Substitutions in a minibinder against a bacterial rhodanese domain-containing protein

The target, possibly one domain of the full protein, had the sequence: MAIVRLIEADILKTWLDNDEAIVIDVREPVEYEAEHIKGSHPIPLGELSESHLSIAHGKKIVLHCMLGKRGGAACTKLLDNNPKLDIYNLRGGICAWKEAGFPVEK

The 75-residue minibinder began as: QNPGGYSEEEIRATLRRMIRMMRRMLRDFRRKHKGDDEDARRELRKIIRIMIEWIYDFIDELLFPPDQQYEYVRQ

The two are predicted to dock like this:
């Protein structure tokens, strides 16, 4: 089983402020439409493949869900196919992001 | 600190936030669907399945997190 790299919300905020990362939201569409991290790309876990990662153009790729579990599963799925991917799971998902006081959009 | 573990405060805050989101989704559903029809029932089942998934994720990720899956990045 692949070792998933985990980051905290404050690190992701810094990366986004510096344009060093992109975010893939692996939740279902109804979850994304309710609220999401600004600029995040909605790609549900069941549809996610390595080809979707081309949008990063060499930036770090952070995957997330509501609480972290599906984000971890997304990372494992991708790393099992390509262990060299520069990807991360957001610890605690969008819940932790909001708890840290960072904004979401509708 | 244990990278897979969550503090009591984090667990409580997450649970409160989950409940708030559940309430919001149900409120938005009721606003959108004023009657009982097949489309409303289908949409509600989808919402309930997502909420049930959140509960299992909460148990598996926050209450009983696996220790060996993660490497914390401190950048």
């Amino acid at each position: 089983m692949a070792i998933v790299r985990l980051i905290e919300a404050d690190i992701l905020k810094t990366w986004l402020d510096n344009d060093e990362a992109i975010v893939i939201d692996v939740r279902e569409p109804v979850e994304y439409e309710a609220e999401h991290i600004k600029g995040s790309h909605p790609i549900p876990l069941g549809e996610l493949s390595e080809s979707h990662l081309s949008i990063a153009h060499g930036k770090k790729i952070v995957l997330h869900c509501m609480l972290g579990k599906r984000g971890g599963a997304a990372c494992t799925k991708l790393l099992d196919n390509n262990p060299k991917l520069d990807i991360y799971n957001l610890r605690g998902g969008i819940c932790a992001w909001k708890e840290a006081g960072f904004p979401v959009e509708k | 600190q244990n990278p897979g573990g969550y503090s009591e405060e984090e667990i409580r805050a997450t649970l409160r936030r989950m409940i708030r989101m559940m309430r919001r989704m149900l409120r938005d559903f009721r606003r959108k669907h004023k009657g009982d029809d097949e489309d409303a029932r289908r949409e509600l089942r989808k919402i309930i399945r997502i909420m049930i998934e959140w509960i299992y994720d909460f148990i598996d990720e926050l209450l009983f997190p696996p220790d060996q899956q993660y490497e914390y990045v401190r950048q």

In the starting model, the binder's first helix lay against target Glu35, Met66, Leu67, Cys95, Lys98 and Glu99, and its second against target Glu31, Lys69 and Arg70. The binder's N-terminal loop reached target Arg91, while a short strand near its C-terminus paired with the target strand running from Val4 to Ile7. All structures and outcomes here reflect computed predictions, and none was measured in a laboratory. Each round tested a substitution in the parent sequence, meaning the best design up to that point.

Round 1. Tyr72Ala shortened a residue of the binder's strand that had rested against target Leu6 and Glu8. The variant came out far behind in the prediction and was discarded. It could not be placed on the target with confidence, which suggested that the ring's cover over Leu6, beyond the reach of a methyl group, helped anchor the strand.

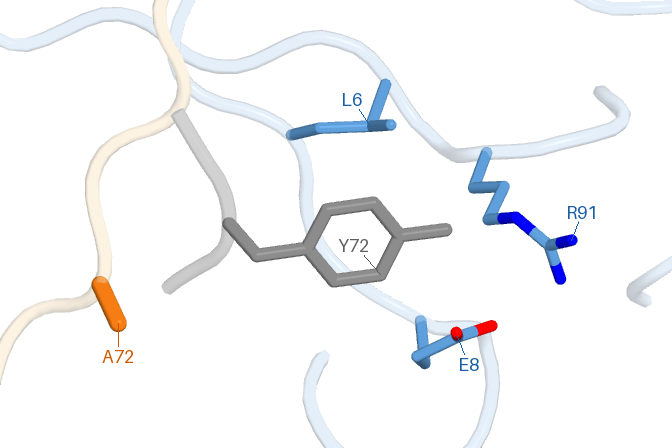
Tyr72Ala is overlaid on the parent's pose near target Leu6, Glu8 and Arg91, with the old side chain gray, the new one orange and target residues blue. In every panel, a dashed line is a polar contact in that particular model; the discussion ignores those that don't recur across predictions.

Round 2. Glu10Asp shortened a first-helix side chain that had formed a salt bridge with target Arg91. Predicted binding was about the same, and the parent stayed. Asp10 found no lasting partner, and binder Gly5 and Tyr6 also lost their target contacts, while binder Ile47 met target Val30. The salt bridge was apparently dispensable.

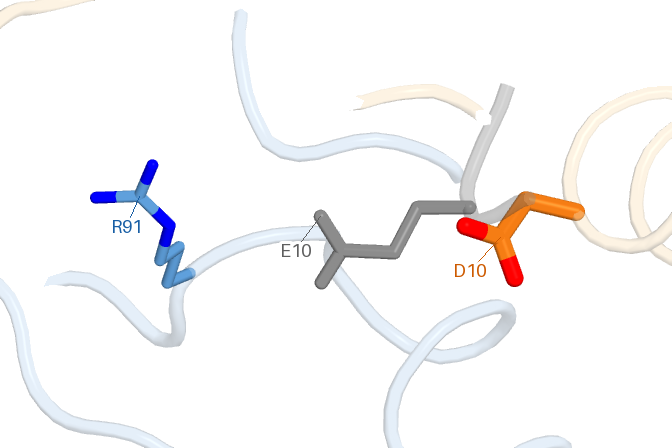
Glu10Asp is shown with target Arg91.

Round 3. Glu71Met altered a strand residue that had made backbone hydrogen bonds with target Val4 and Leu6 and lain against target Arg5. The variant drew level in the prediction and was not adopted. Methionine kept all these contacts, so the backbone probably mattered more here than the negative charge.

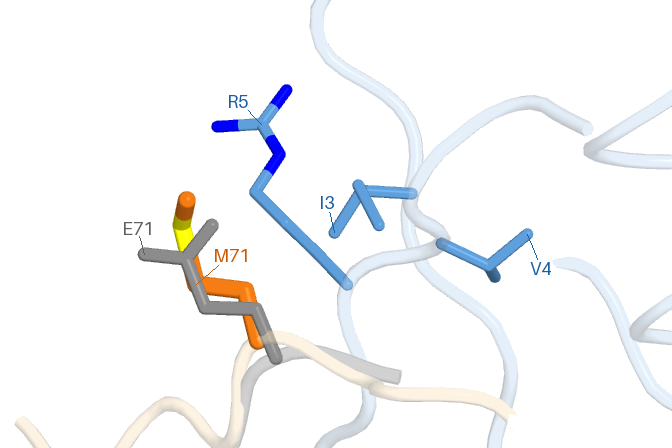
Glu71Met is shown beside target Ile3, Val4 and Arg5.

Round 4. Tyr70Gly removed a ring that had packed against target Val4 and Leu6. The result was a poorer predicted binder, and the parent remained. No reliable bound arrangement emerged. Glycine both withdraws hydrophobic surface and makes a strand more flexible, and either could have been responsible.

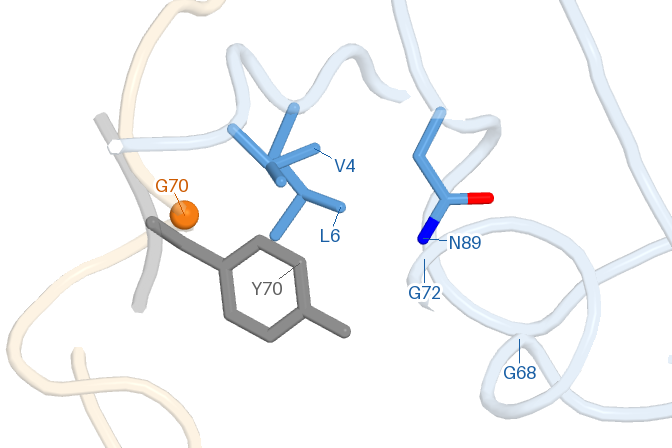
Tyr70Gly is overlaid on the parent's pose near target Val4, Leu6 and Asn89.

Round 5. Tyr6Leu changed a binder loop residue that had lain against target Arg91 and hydrogen-bonded to the backbone of target Gly92. This variant was expected to be a weaker binder and was dropped. Leu6 held no consistent contact, and binder Glu61 parted from target Gly68 and Lys69. Leucine, with neither a flat ring nor a hydroxyl, probably could not reproduce tyrosine's fit.

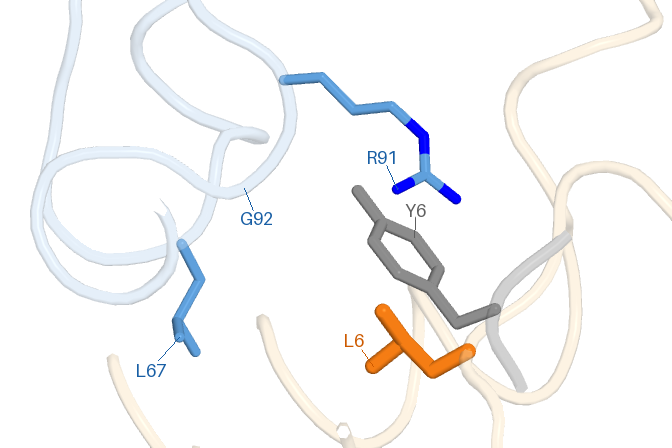
Tyr6Leu is shown with target Leu67, Arg91 and Gly92.

Round 6. Gly4Asn added a side chain in the same loop, where glycine had made no persistent contact with the target. It came out far ahead in the prediction and became the parent sequence. Asn4 only grazed target Arg91, too little to explain so large a gain. Replacing a flexible glycine may have steadied the loop.

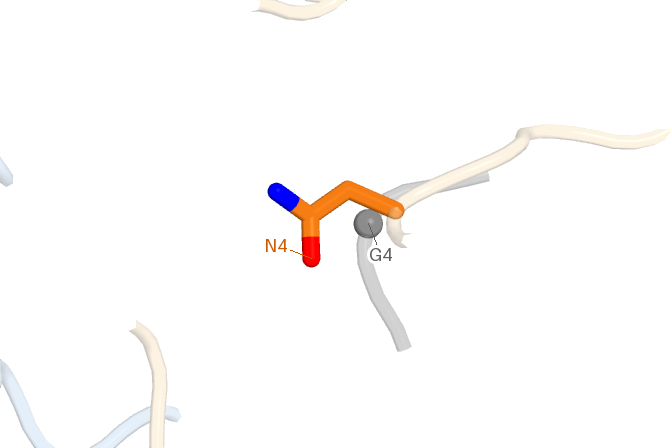
Gly4Asn is shown with no target residue near enough to be drawn.

Round 7. Glu61Asp shortened an acid on the second helix that had touched target Gly68 and Lys69. The prediction hardly moved, and the parent was retained. Asp61 formed a salt bridge with Lys69 but left Gly68. Elsewhere the binder gained contacts with target Val4 and Val30 and lost some with Arg91 and Cys95, so the changes may have offset one another.

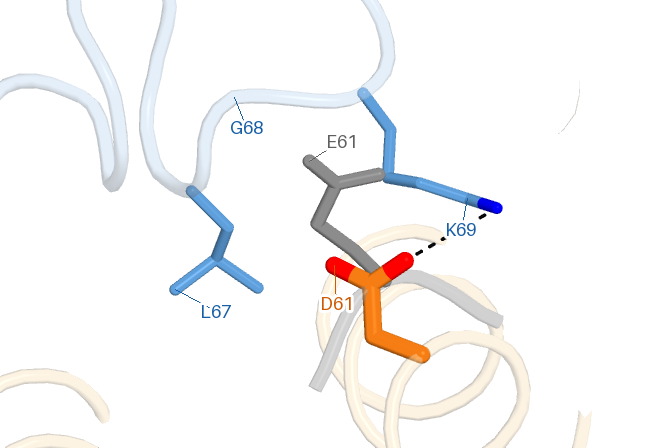
Glu61Asp is shown near target Leu67, Gly68 and Lys69.

Round 8. Gln69Asn shortened the residue just before the binder's strand, whose backbone had hydrogen-bonded to that of target Val4. The variant was a much poorer predicted binder and was rejected. Yet Asn69 kept that bond and also packed against target Ile3, while binder Ile50 reached target Val30. The contacts did not explain the loss.

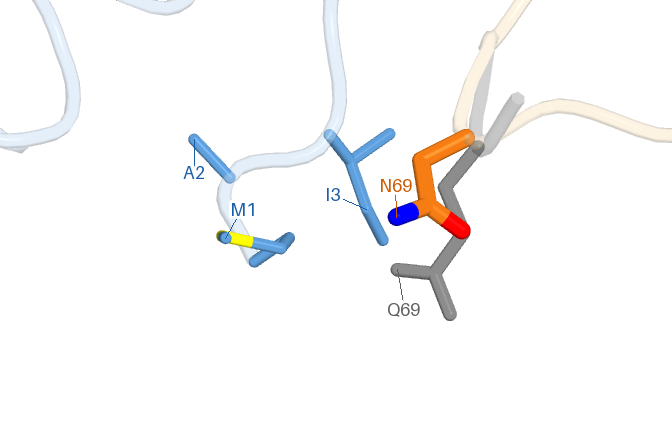
Gln69Asn is shown beside target Met1, Ala2 and Ile3.

Round 9. Tyr6Phe removed the hydroxyl from the binder ring that lay against target Arg91. Much weaker binding was expected, and the parent stood. The variant had no dependable position on the target. Since both leucine and phenylalanine had fallen short, the hydroxyl probably mattered, although its earlier bond to target Gly92 was not evident in this parent.

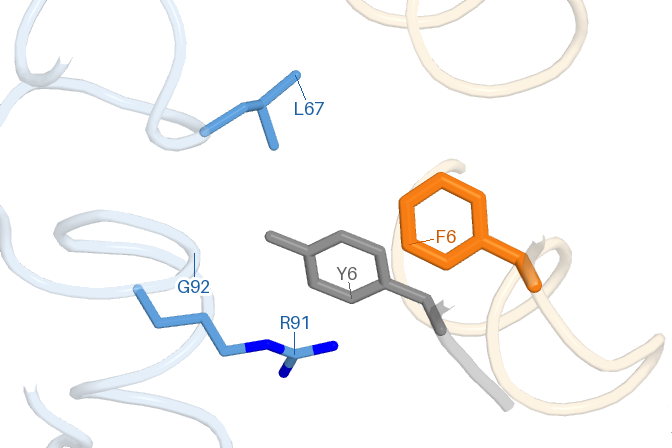
Tyr6Phe is shown with target Leu67, Arg91 and Gly92.

Round 10. Glu71Asp shortened the strand residue that paired with target Val4 and Leu6 and touched target Arg5. It came out neither ahead nor behind in the prediction, leaving the parent in place. Aspartate preserved the same contacts, as methionine had, again suggesting an interaction carried by the backbone.

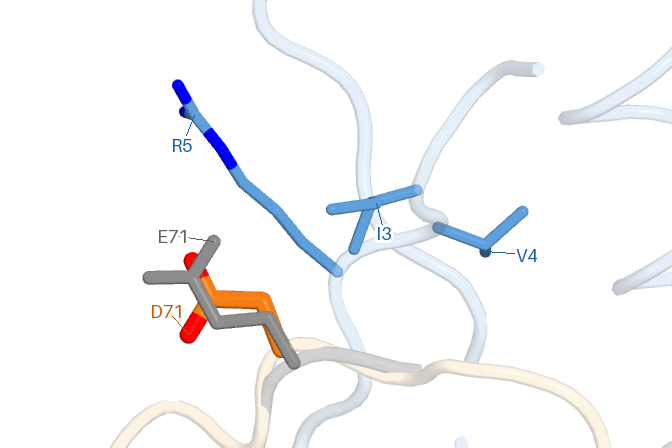
Glu71Asp is shown beside target Ile3, Val4 and Arg5.

Round 11. Arg17Ile replaced a first-helix residue that had packed against target Cys95 and Lys98 and formed a salt bridge with target Glu99, its positive charge lying close to that of Lys98. The variant was a better predicted binder and became the parent sequence, now carrying Gly4Asn + Arg17Ile. Ile17 packed against all of these residues. Hydrophobic contact without repulsion from Lys98 probably outweighed the lost salt bridge. Elsewhere, binder Asn4 took over from Gly5 in making a backbone hydrogen bond to target Arg91, and binder Ile47 met target Val30. Binder Glu10 and Asp57 lost their salt bridges to target Arg91 and Arg70, respectively, and Glu10 now lay near the like-charged target Glu99.

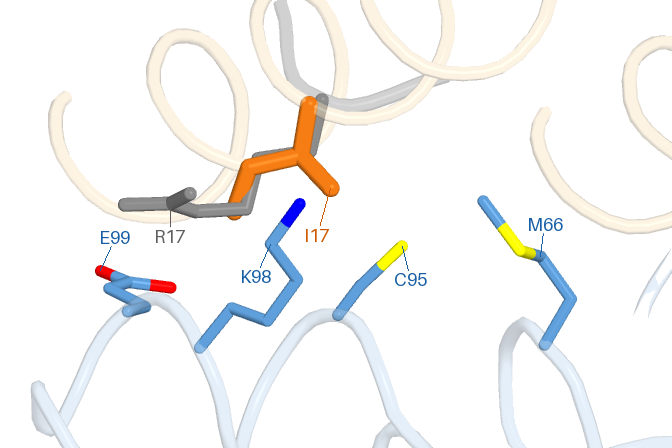
Arg17Ile is shown among target Met66, Cys95, Lys98 and Glu99.

Round 12. Glu43Gly removed a second-helix side chain that had only brushed target Val30. Expected binding strength was essentially unchanged, and the substitution was not kept. Gly43 made no regular contact, and binder Tyr6 no longer packed against target Arg91. The glutamate had probably contributed little from the rim of the interface.

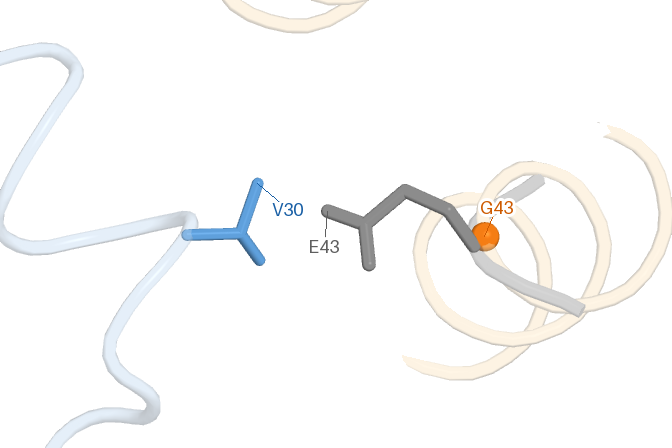
Glu43Gly is shown near target Val30.

Round 13. Glu71Asp was tried on the current parent, where the glutamate still paired with target Val4 and Leu6 and lay against target Arg5. Once more the prediction was a near tie, and the parent stayed. Asp71 retained these contacts, while binder Glu10 regained its salt bridge with target Arg91 and binder Gln75 left target Trp15. The position seemed tolerant in both backgrounds.

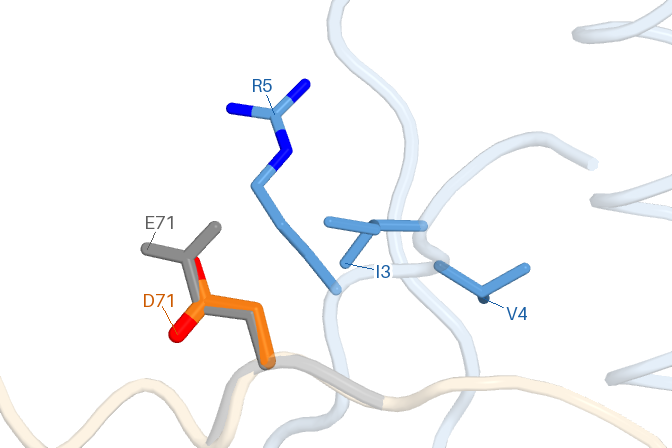
Glu71Asp is shown again with target Ile3, Val4 and Arg5.

Round 14. Glu8Asp altered a first-helix residue of the binder that had no stable partner on the target. The variant was an equally good predicted binder, or nearly so, and did not replace the parent. Asp8 likewise stayed clear of the target, which probably explained the indifference, although binder Tyr6 lost its packing against target Arg91.

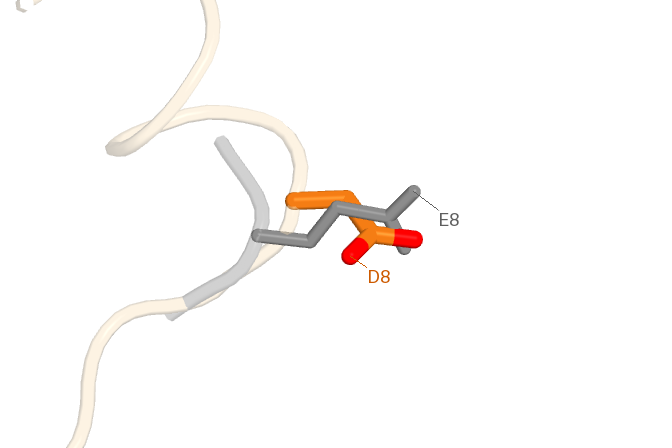
Glu8Asp is shown without target residues, none being close enough to draw.

Round 15. Asp28Gln put a longer, neutral side chain where the binder's first helix had lightly touched target Ala34. The variant kept pace with the parent in the prediction and was set aside. Gln28 packed against Ala34 and hydrogen-bonded to the backbone of target Glu33. Binder Glu61 also gained a salt bridge with target Lys69, while binder Tyr6 lost contact with target Arg91. An exposed hydrogen bond may offer little over one made with water.

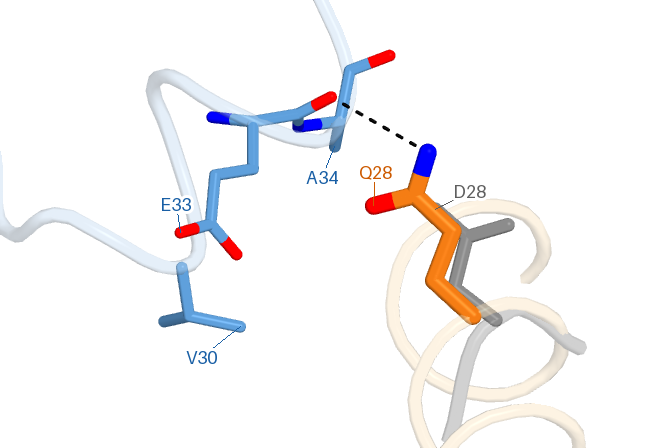
Asp28Gln is shown near target Val30, Glu33 and Ala34.

Round 16. Gln75Glu added a negative charge to the binder's last residue, which had rested on target Trp15. Predicted binding remained much as before, and so the parent was kept. Glu75 only skimmed target Ile11 and Trp15, while binder Gly5 and Glu10 renewed their bonds to target Arg91. The terminal contact appeared to count for little.

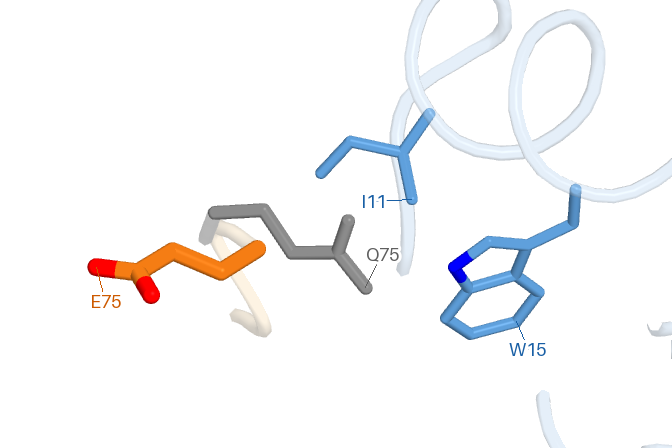
Gln75Glu is shown with target Ile11 and Trp15.

Round 17. Gln75Met placed a hydrophobic side chain at the same position, where glutamine had touched target Trp15. The variant was expected to bind about as well as the parent and was not carried forward. Met75 packed against target Ile11 and Thr14 instead. A chain end may be too mobile to profit from such packing.

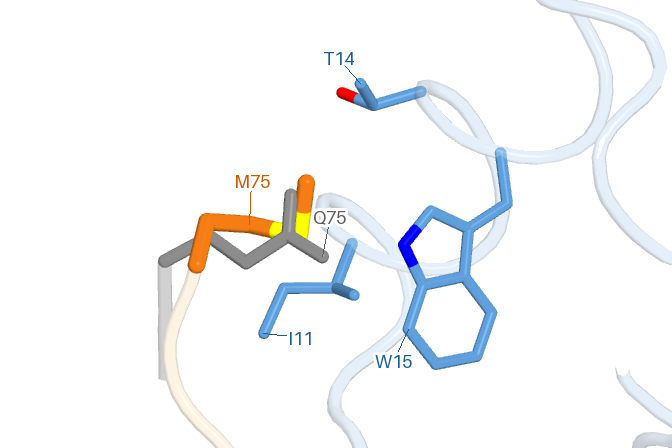
Gln75Met is shown with target Ile11, Thr14 and Trp15.

Round 18. Glu61Asn shortened and neutralized the binder acid that lay against target Lys69. It came out behind in the prediction, and the parent was retained. Asn61 made only marginal contact with Lys69, and among other shifts, binder Phe58 left target Leu67 while binder Asp57 moved against it. Because the similarly sized aspartate had been tolerated in an earlier parent, the missing charge was the likelier cause.

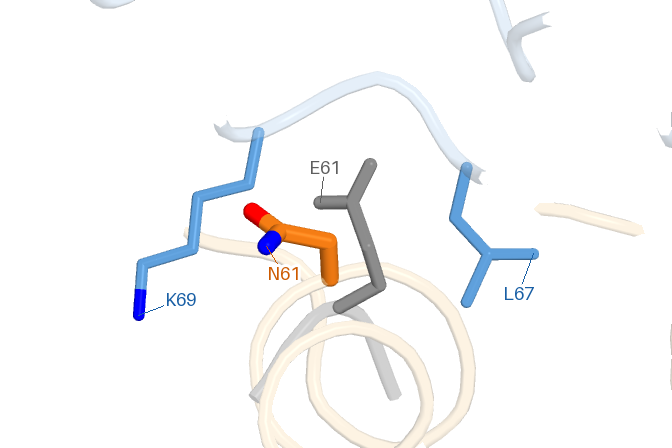
Glu61Asn is shown near target Leu67 and Lys69.

The best design overall was Gly4Asn + Arg17Ile, a far better predicted binder than the starting sequence, with a confidently modelled interface. Its sequence was: QNPNGYSEEEIRATLRIMIRMMRRMLRDFRRKHKGDDEDARRELRKIIRIMIEWIYDFIDELLFPPDQQYEYVRQ

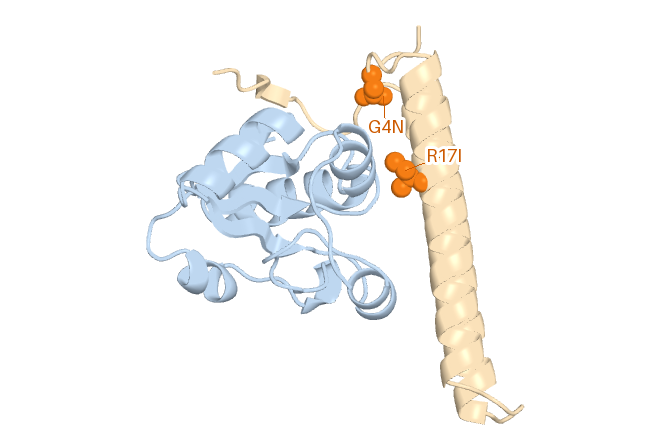
The whole final complex is shown with the target pale blue, the binder pale orange and the side chains that differ from the start as orange spheres.

Against this target, the predictions favored a paired binder strand with Tyr70 and Tyr72 covering the hydrophobic patch at target Val4 and Leu6, preceded by Gln69. In the binder's N-terminal loop they favored asparagine over glycine at position 4 and tyrosine at position 6, near target Arg91. On the helices they favored hydrophobic isoleucine over arginine at position 17, against target Cys95 and Lys98, and an acid at position 61, facing target Lys69. Binder Met18, Met21, Met25, Trp54 and Phe58 also packed in the final interface, around target Val30, Glu31, Met66 and Leu67, but were never varied.

Binder positions 8, 10, 28, 43, 71 and 75 accepted the substitutions tried without predicted benefit. The changes that the predictions argued against were stripping the rings from the binder's strand, shortening Gln69, replacing Tyr6 even with phenylalanine, and removing the negative charge at position 61.